# Tuning a minibinder against a bacterial potassium transporter

The target is a potassium transporter from Thermodesulfobacteriota, possibly just one domain of it: MLVVDRDPAGLAAARDLGVETRRAEAVAFLRDHLGDHPPDWIVPAVPFHLAAAWCLEELGPGLVRHPIPPAVERAVPNPFRAAEDELYASHATWRCPPDCPEPADRCTVTGKPRPGDLFRLLAELDVPPFRPFVLRSHQLAPGVGGYRPETLLALRDALAAHTGPALLATACRCHGVVTGVLRTG

The starting binder has 69 residues: MEKTEEERRRELEEAREEQERYLKNVIKELLEIAKEKKKKNSHIFLFIYSKIDEEQREIYQKNRNPFFF

Backbone model:
């Protein structure tokens, strides 16, 4: 495992736990290290939408941020609008426990069936002219979500084949983040 | 009324402490996965972001997802 942080304080803590570290900016590091020896898993424990930031750098200047229309905000569960172009969604009205196992058919807190897998619900958004592009986050361990390099690369390639506005999302079964973008082709 | 500057600073420091505890737990969980799967491909890039600012604190606190994005 390699821990990447731009701040020395986070790296010191990781080294104290016996982990290999690298001081780097997350997007730049990711762009430089998906080639010859990619990881098996990418785990974004960062306060921004890593997959979207990476796509913007990979496809820029042909990909720019774009406001998310209010219709999208009304269509997702329990929205939190972080910026004009960034929206968080969740089936929960509470902050979920960090040890939730993300069971396939029900919420561990309520014991009730999930309304639907959020990654699927986001992929089915119908808010023209926006087309959704969704990266599924998989639970590697309780409280730990990640995705594979090949899936991230496929997301970029699908977005590169598109022209016009898009909703670029990362989501698990219960939670997601949506970034509005415009592919100027 | 509105929160004082001191109250905002205190809330930010508390959020940073909570986030630090959470990130240490993420590292420990991934180390256990790496140990259990040493015979299989378990090469992981973990991206962390210590020393969050106030805007990032709001994202962490209002984001209901324990899995970060």
């Amino acid at each position: 495992m390699l821990v990447v942080d731009r701040d020395p304080a986070g790296l010191a803590a990781a080294r104290d736990l016996g982990v290999e570290t690298r001081r780097a900016e997350a997007v730049a590091f990711l762009r430089d290290h998906l080639g010859d020896h990619p990881p098996d898993w990418i785990v974004p424990a960062v306060p921004f939408h890593l997959a979207a930031a990476w796509c913007l750098e990979e496809l820029g200047p042909g990909l720019v941020r774009h406001p998310i229309p209010p219709a999208v905000e009304r269509a997702v569960p329990n929205p939190f609008r972080a910026a004009e172009d960034e929206l968080y969604a969740s089936h929960a009205t509470w902050r979920c426990p960090p040890d939730c196992p993300e069971p396939a058919d029900r919420c561990t807190v309520t014991g009730k069936p999930r309304p639907g897998d959020l990654f699927r619900l986001l992929a089915e958004l119908d808010v023209p002219p926006f087309r959704p592009f969704v990266l599924r986050s998989h639970q590697l361990a309780p409280g730990v979500g990640g995705y594979r390099p090949e899936t991230l690369l496929a997301l970029r390639d699908a977005l590169a084949a598109h022209t016009g506005p898009a909703l670029l999302a990362t989501a698990c079964r219960c939670h997601g983040v949506v970034t509005g973008v415009l592919r100027t082709g | 009324m509105e929160k004082t500057e001191e109250e905002r600073r205190r809330e930010l420091e508390e959020a940073r402490e909570e986030q630090e505890r959470y990130l240490k737990n993420v590292i420990k969980e991934l180390l256990e996965i790496a140990k259990e799967k040493k015979k299989k491909n378990s090469h992981i890039f973990l991206f962390i972001y210590s020393k969050i600012d106030e805007e990032q604190r709001e994202i962490y606190q209002k984001n209901r997802n324990p899995f970060f994005f």

The binder's strand runs between two target strands, one carrying Leu2 and Val4, the other Trp41 and Val43. Its first helix lies against target Met1, Leu17 and Val144, while its second helix and tail reach toward target Tyr88, Arg95 and His175.

All structures and binding outcomes here are computed, and none has been measured. Each step modifies the best design so far.

## Step 1

Relative to the starting binder, swapping Leu30 to Ile, Arg64 to Tyr and Phe69 to Leu leaves predicted binding about the same.

Ile30, in the first helix, keeps target Met1 and Val144 but loses Val43. In the tail, Tyr64 gives up arginine's hydrogen bonds to the target's 92–96 loop, and Leu69 touches the same residues as phenylalanine. Those bonds may contribute little here. The swaps are dropped.

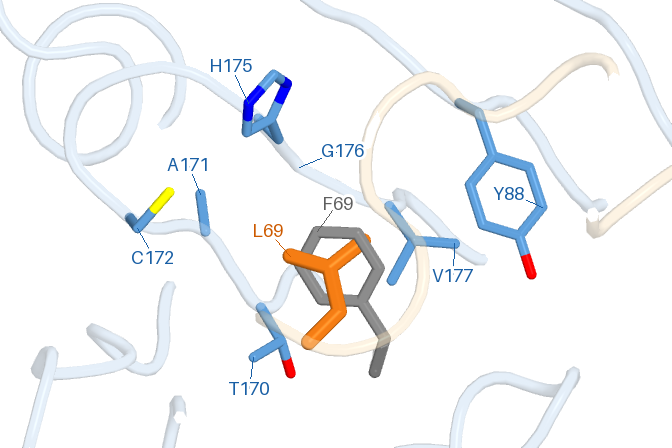
Phe69 to Leu near target Thr170, His175 and Val177, with the old side chain gray, the new one orange and the target blue. These views use one predicted model apiece and draw its polar contacts as dashes; the text counts only contacts that most of the models share.

## Step 2

Here is the prediction for Val26 to Ile, Leu46 to Phe and Glu58 to Asp: binding is down.

Ile26 still rests on target Val144, and position 58 hardly engages the target either way. On the binder's strand, Phe46 keeps its backbone pairing but trades target Met1 for Ala45. The larger ring may disturb nearby packing, since binder Leu30 also loses target Val43. None of this is kept.

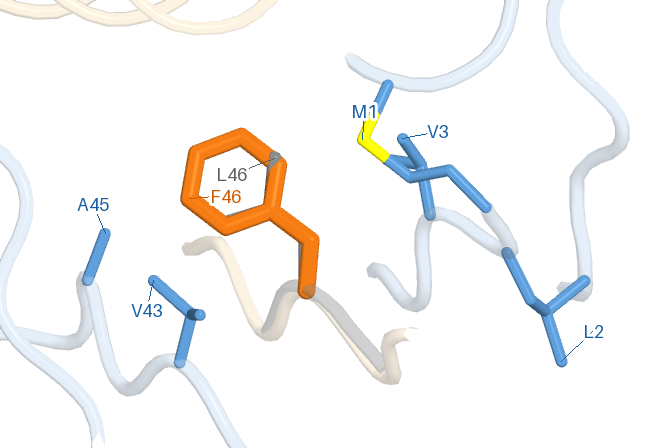
Leu46 to Phe among target Met1, Val3, Val43 and Ala45.

## Step 3

Next comes Ser42 to Asn, and predicted binding is essentially unaffected.

This loop residue just before the binder's strand loses a backbone hydrogen bond to target Asp40 and now only grazes it. That bond seems dispensable, but with nothing to gain, serine stays.

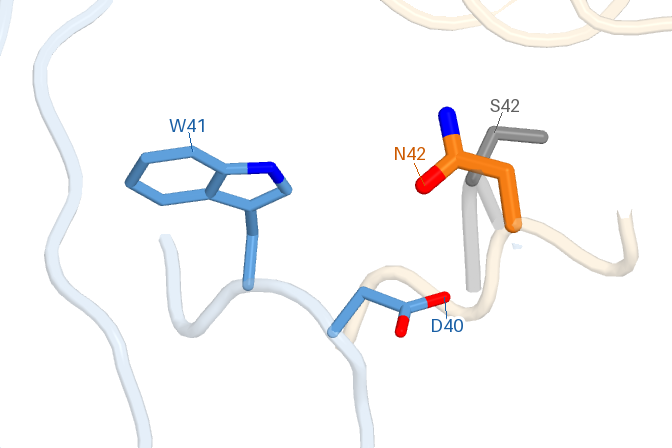
Ser42 to Asn beside target Asp40 and Trp41.

## Step 4

Taken together, Phe47 to Trp, Tyr60 to Ser and Arg64 to Val seem to hurt predicted binding.

Phe47 fills a hydrophobic pocket lined by target Ala26, Phe29, Leu30 and Leu50. Trp47, perhaps too bulky for it, leaves and pairs with the other target strand, at Leu2 and Val4. Val64 also surrenders arginine's hold on the target loop, while position 60 remains marginal. Either loss could matter, and the set is discarded.

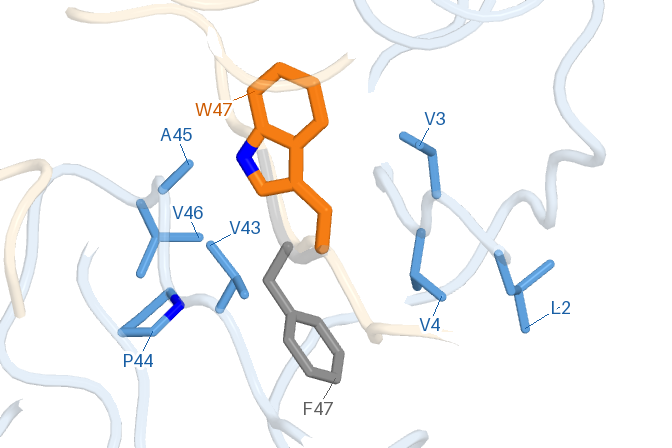
Phe47 to Trp with target Leu2, Val4, Val43 and Ala45.

## Step 5

In silico, Lys28 to Glu should not noticeably alter affinity.

Lys28 in the first helix leans on target Leu17. Glu28 mostly lets go, and binder Lys24 picks up the contact. With no salt bridge at stake, reversing the charge apparently matters little. Lys28 stays.

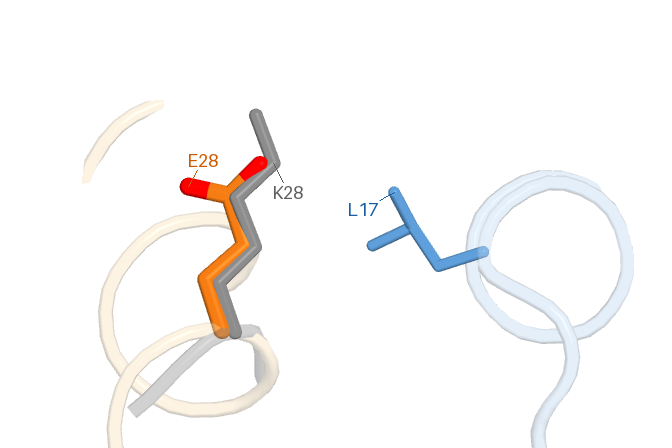
Lys28 to Glu next to target Leu17.

## Step 6

Against the best design so far, Glu18 to Phe, Tyr49 to Asn and Phe69 to Leu leave modelled complex formation about unchanged.

Phe18 cannot keep the salt bridge to target Arg95, Asn49 loses target Arg6 and Phe48, and Leu69 loses target His175. New helix contacts with target Ala45 and Val144 may compensate, though the contacts do not clearly explain the tie. The starting binder remains the reference.

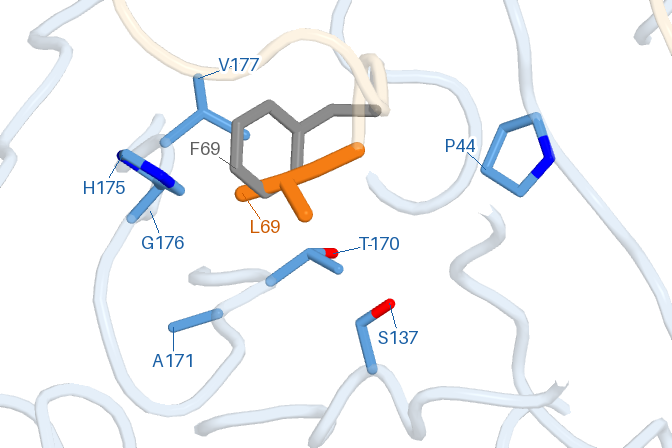
Phe69 to Leu near target Thr170, His175 and Val177.

## Step 7

The prediction for Leu46 to Glu is that binding is sharply up.

Leu46 pairs its backbone with target Leu2 and Val4, and packs against target Met1, Val3 and Val43. Glu46 instead takes the place Phe45 held: it pairs with target Trp41 and Val43, lies along Leu2, Phe29 and Pro39, and hydrogen-bonds to target His33.

The strand has slipped by one residue, a change of register. Because strand side chains alternate faces, this reassigns its neighbors too. Probably a carboxylate is unwelcome in the old greasy site and better suited to one with a polar partner nearby. Binder Ile27 also gains target Met1 and Val3. Glu46 is carried forward.

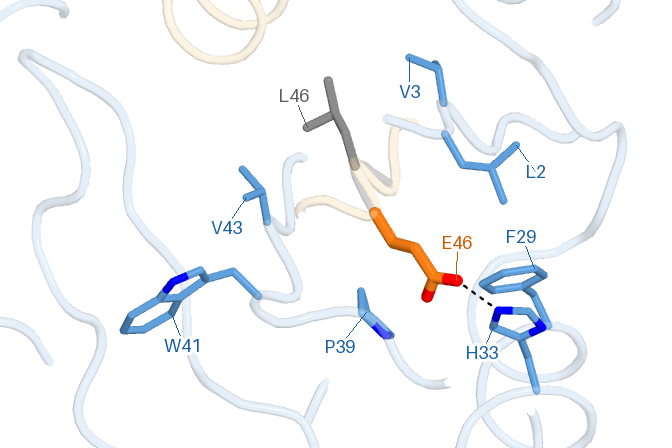
Leu46 to Glu with target Leu2, Phe29, His33, Trp41 and Val43.

## Step 8

Now take Asn25 to Phe, Lys51 to Arg and Phe68 to His. Predicted binding is enhanced.

Phe25 gives the first helix a contact with target Asp99. Arg51, just past the strand, preserves lysine's salt bridge to target Asp7. His68 leaves the patch around target Cys172 and His175 and hydrogen-bonds to the backbone of target Gly143, something a phenyl ring cannot do. The credit cannot be divided, and all three join the best design so far.

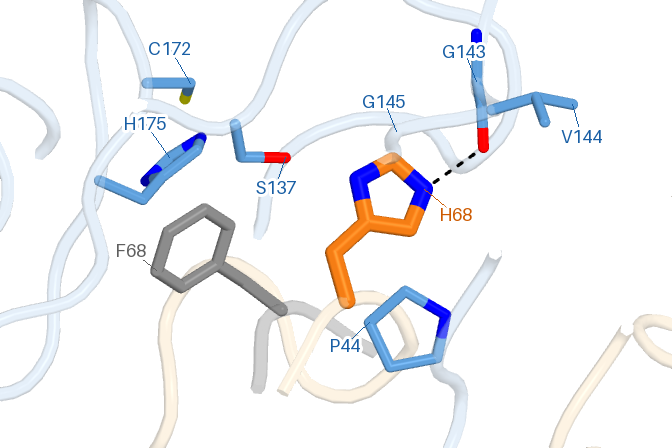
Phe68 to His with target Gly143, Val144, Cys172 and His175.

## Step 9

The combination of Ser42 to Leu, Glu46 to Leu and Lys62 to Arg seems to hurt predicted binding badly.

Leu46 returns to target Met1, Val3 and Val43, undoing the register shift. Leu42 loses serine's backbone pairing with target Met1, while Arg62 still touches target Phe80. The reversal is the likeliest cause, given step 7, and the swaps are dropped.

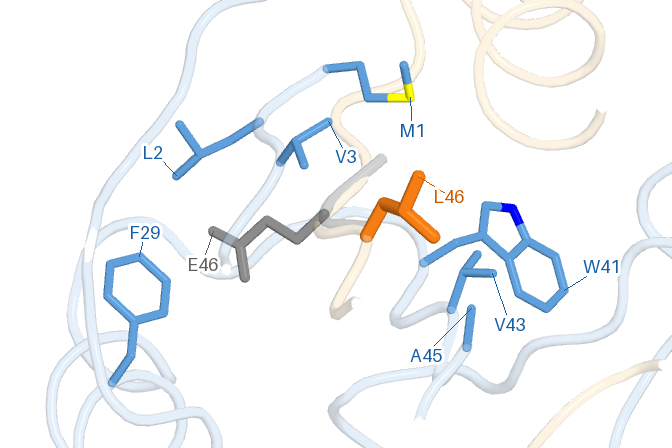
Glu46 to Leu among target Met1, Val3, Phe29 and Val43.

## Step 10

In silico, Phe47 to Ile should leave affinity about where it is.

In the shifted register, position 47 sits over target Val3 and Val43. Isoleucine, a good strand former, keeps those contacts and the backbone pairing, exchanging target Ala45 for Met1. This site apparently needs no aromatic ring. Phe47 is retained.

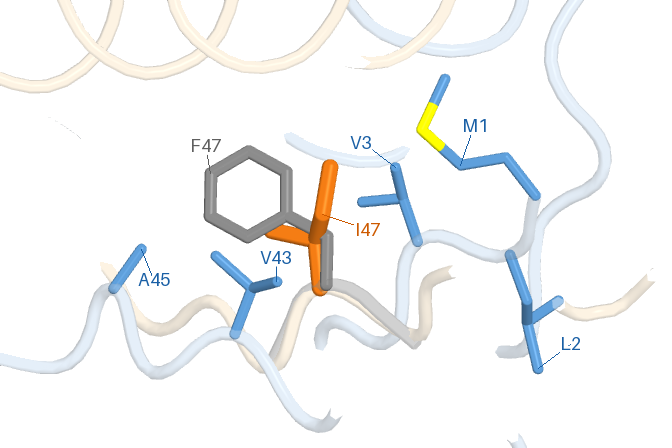
Phe47 to Ile over target Met1, Val3 and Val43.

## Step 11

Relative to the best design so far, Arg51 to Gln, Ile52 to Leu and Phe69 to Trp strongly disfavor complex formation in the model.

Neutral Gln51 still touches target Asp7 but forms no salt bridge. Leu52 keeps target Pro47, and Trp69 adds contacts with target Val46 and Pro47. The lost charge pair is a plausible culprit, though binder Lys39 also loses its bridge to target Asp40. Nothing is kept.

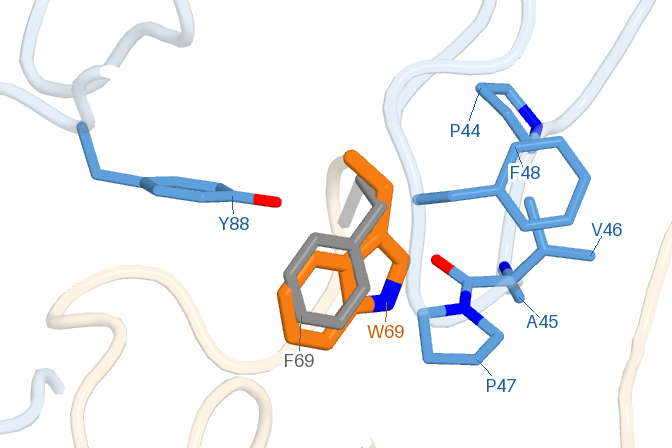
Phe69 to Trp near target Val46, Pro47 and Tyr88.

## Step 12

Here is the prediction for Glu18 to Val, Leu30 to Asp and Arg51 to Tyr: binding is far down.

The model finds no reliable arrangement for this complex, so only the old contacts offer clues. The swaps remove the partners of target Arg95 and Asp7, and put a charge where leucine covered target Met1 and Val43. Losing Glu18 was tolerated in step 6, which casts more suspicion on the other two. The set is discarded.

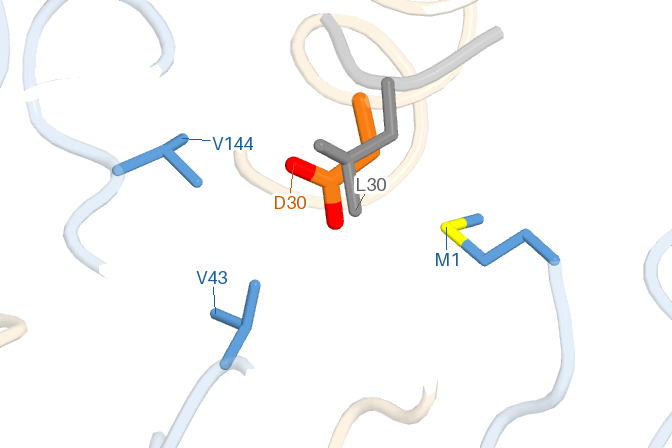
Leu30 to Asp with target Met1, Val43 and Val144.

## Step 13

Consider Phe45 to Met, Arg51 to Ala and Gln56 to Asn. Predicted binding is greatly diminished.

Met45 holds target Trp41 and Leu140 but loses Met1, and Asn56 stays on target Pro47. Ala51 is too short to do more than brush target Asp7. Again a large drop accompanies the loss of that salt bridge, although weaker strand packing may share the blame. The swaps are dropped.

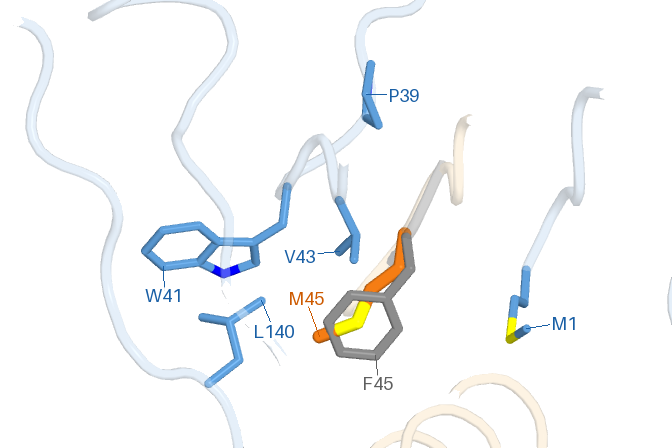
Phe45 to Met with target Met1, Trp41 and Leu140.

## Step 14

Together, Lys28 to Leu, Leu30 to Phe and Tyr49 to His seem to hurt predicted binding considerably.

Leu28 settles on target Leu17, and His49 hydrogen-bonds to target Asp5. Phe30 reaches target Leu140, Ala141 and Val144 but leaves Val43. Meanwhile, binder Leu23 loses target Gly10, and binder Ile27 loses target Val3 and Val19. The bigger ring may nudge the helix out of its seat, outweighing the local gains. None is carried forward.

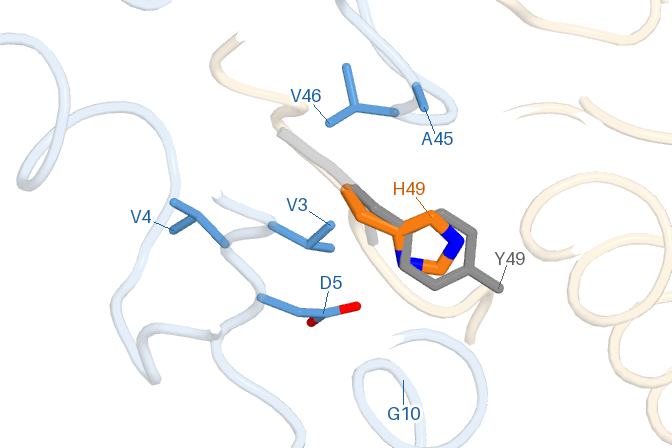
Tyr49 to His beside target Val4 and Asp5.

## Step 15

In silico, Lys62 to Asp, Asn63 to Val and Phe69 to Met should lower affinity.

Asp62 still touches target Phe80, Val63 adds that residue to its contact with target Tyr88, and Met69 gains target Val46 and Pro47. Apart from binder Ile48 trading target Leu30 for Val4, little is lost, so the contacts do not explain the decline. The best design so far stands.

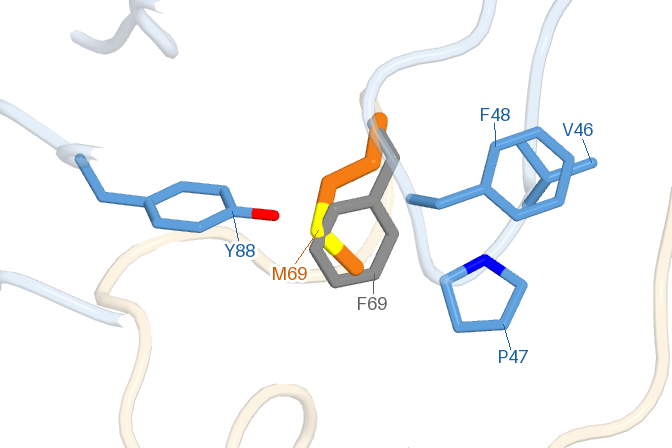
Phe69 to Met near target Val46, Pro47 and Tyr88.

## Step 16

Compared with the best design so far, Glu46 to Leu, Phe47 to Ile and Tyr49 to Gln disfavor modelled complex formation.

The strand resumes its original register, with Leu46 on target Val3 and Val43, and Ile47 in the pocket by target Ala26 and Leu50. Gln49 loses its backbone pairing with target Val4. Since Ile47 alone was neutral, the slippage is the more likely cause. The swaps are dropped.

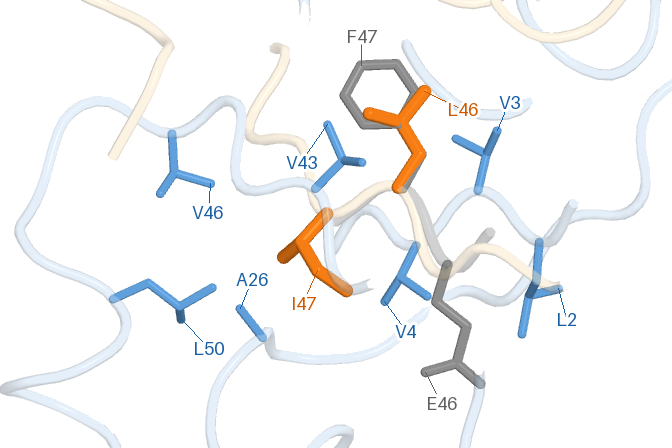
Phe47 to Ile and Glu46 to Leu with target Val3, Ala26, Val43 and Leu50.

## Step 17

The prediction for Glu46 to Leu, Ile48 to Leu and Gln56 to Trp is that binding is down.

This time Leu46 keeps glutamate's contacts, so the shifted register does not strictly require Glu46. Leu48 stays in the hydrophobic pocket but trades target Phe29 for Val4, and Trp56 spreads onto target Arg6 and Phe48. A poorer pocket fit or the loss of glutamate could be responsible, but the contacts cannot settle it. These swaps are dropped too.

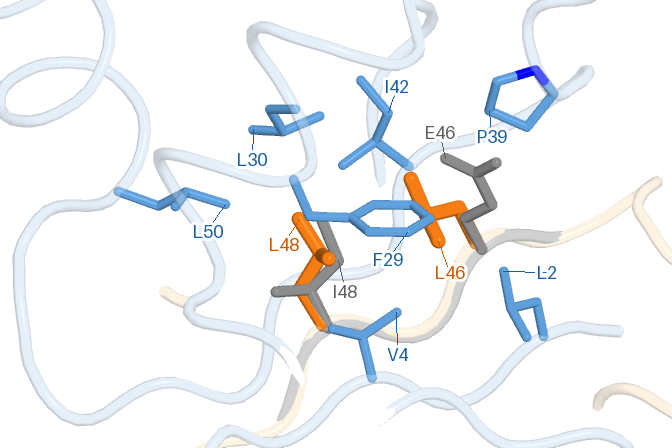
Ile48 to Leu and Glu46 to Leu with target Leu2, Phe29, Leu30 and Leu50.

## What this target wants

The overall best comes from step 8 and carries Phe25, Glu46, Arg51 and His68. It is predicted to bind far better than the start, with a confidently modelled interface: MEKTEEERRRELEEAREEQERYLKFVIKELLEIAKEKKKKNSHIFEFIYSRIDEEQREIYQKNRNPFHF

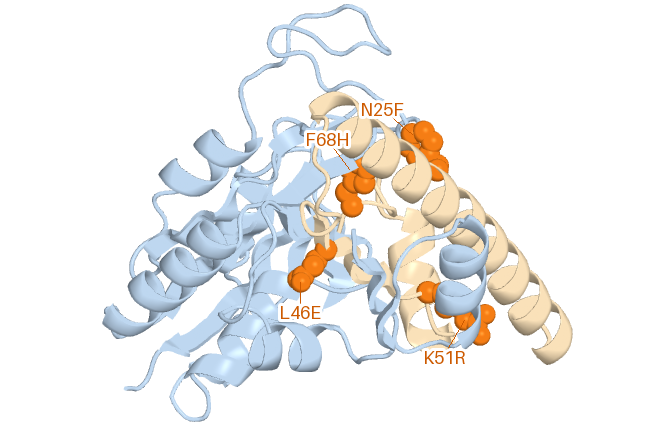
The final complex, with the target pale blue, the binder pale orange and the changed side chains as orange spheres.

Above all, the predictions favor a strand paired with both target strands in the shifted register. Glu46 appears to encourage it, and every set that restores leucine there fares worse. Hydrophobic neighbors complete the fit: Phe45 against target Trp41 and Leu140, Phe or Ile at 47 over target Val3 and Val43, and Ile48 in the pocket by target Phe29 and Leu50.

They also favor a positive side chain at binder position 51, facing target Asp7, although that charge is never tested alone. On the first helix, keep the aliphatic Ile27 and Leu30 against target Met1 and its neighbors. Phe25 and His68 are supported only as a package with Arg51, while positions 28 and 42 look tolerant in the starting pose.

Avoid neutralizing position 51, and be wary of charge or extra bulk at 30. Do not chase added contacts for their own sake, since several designs gain them and are still predicted to bind worse.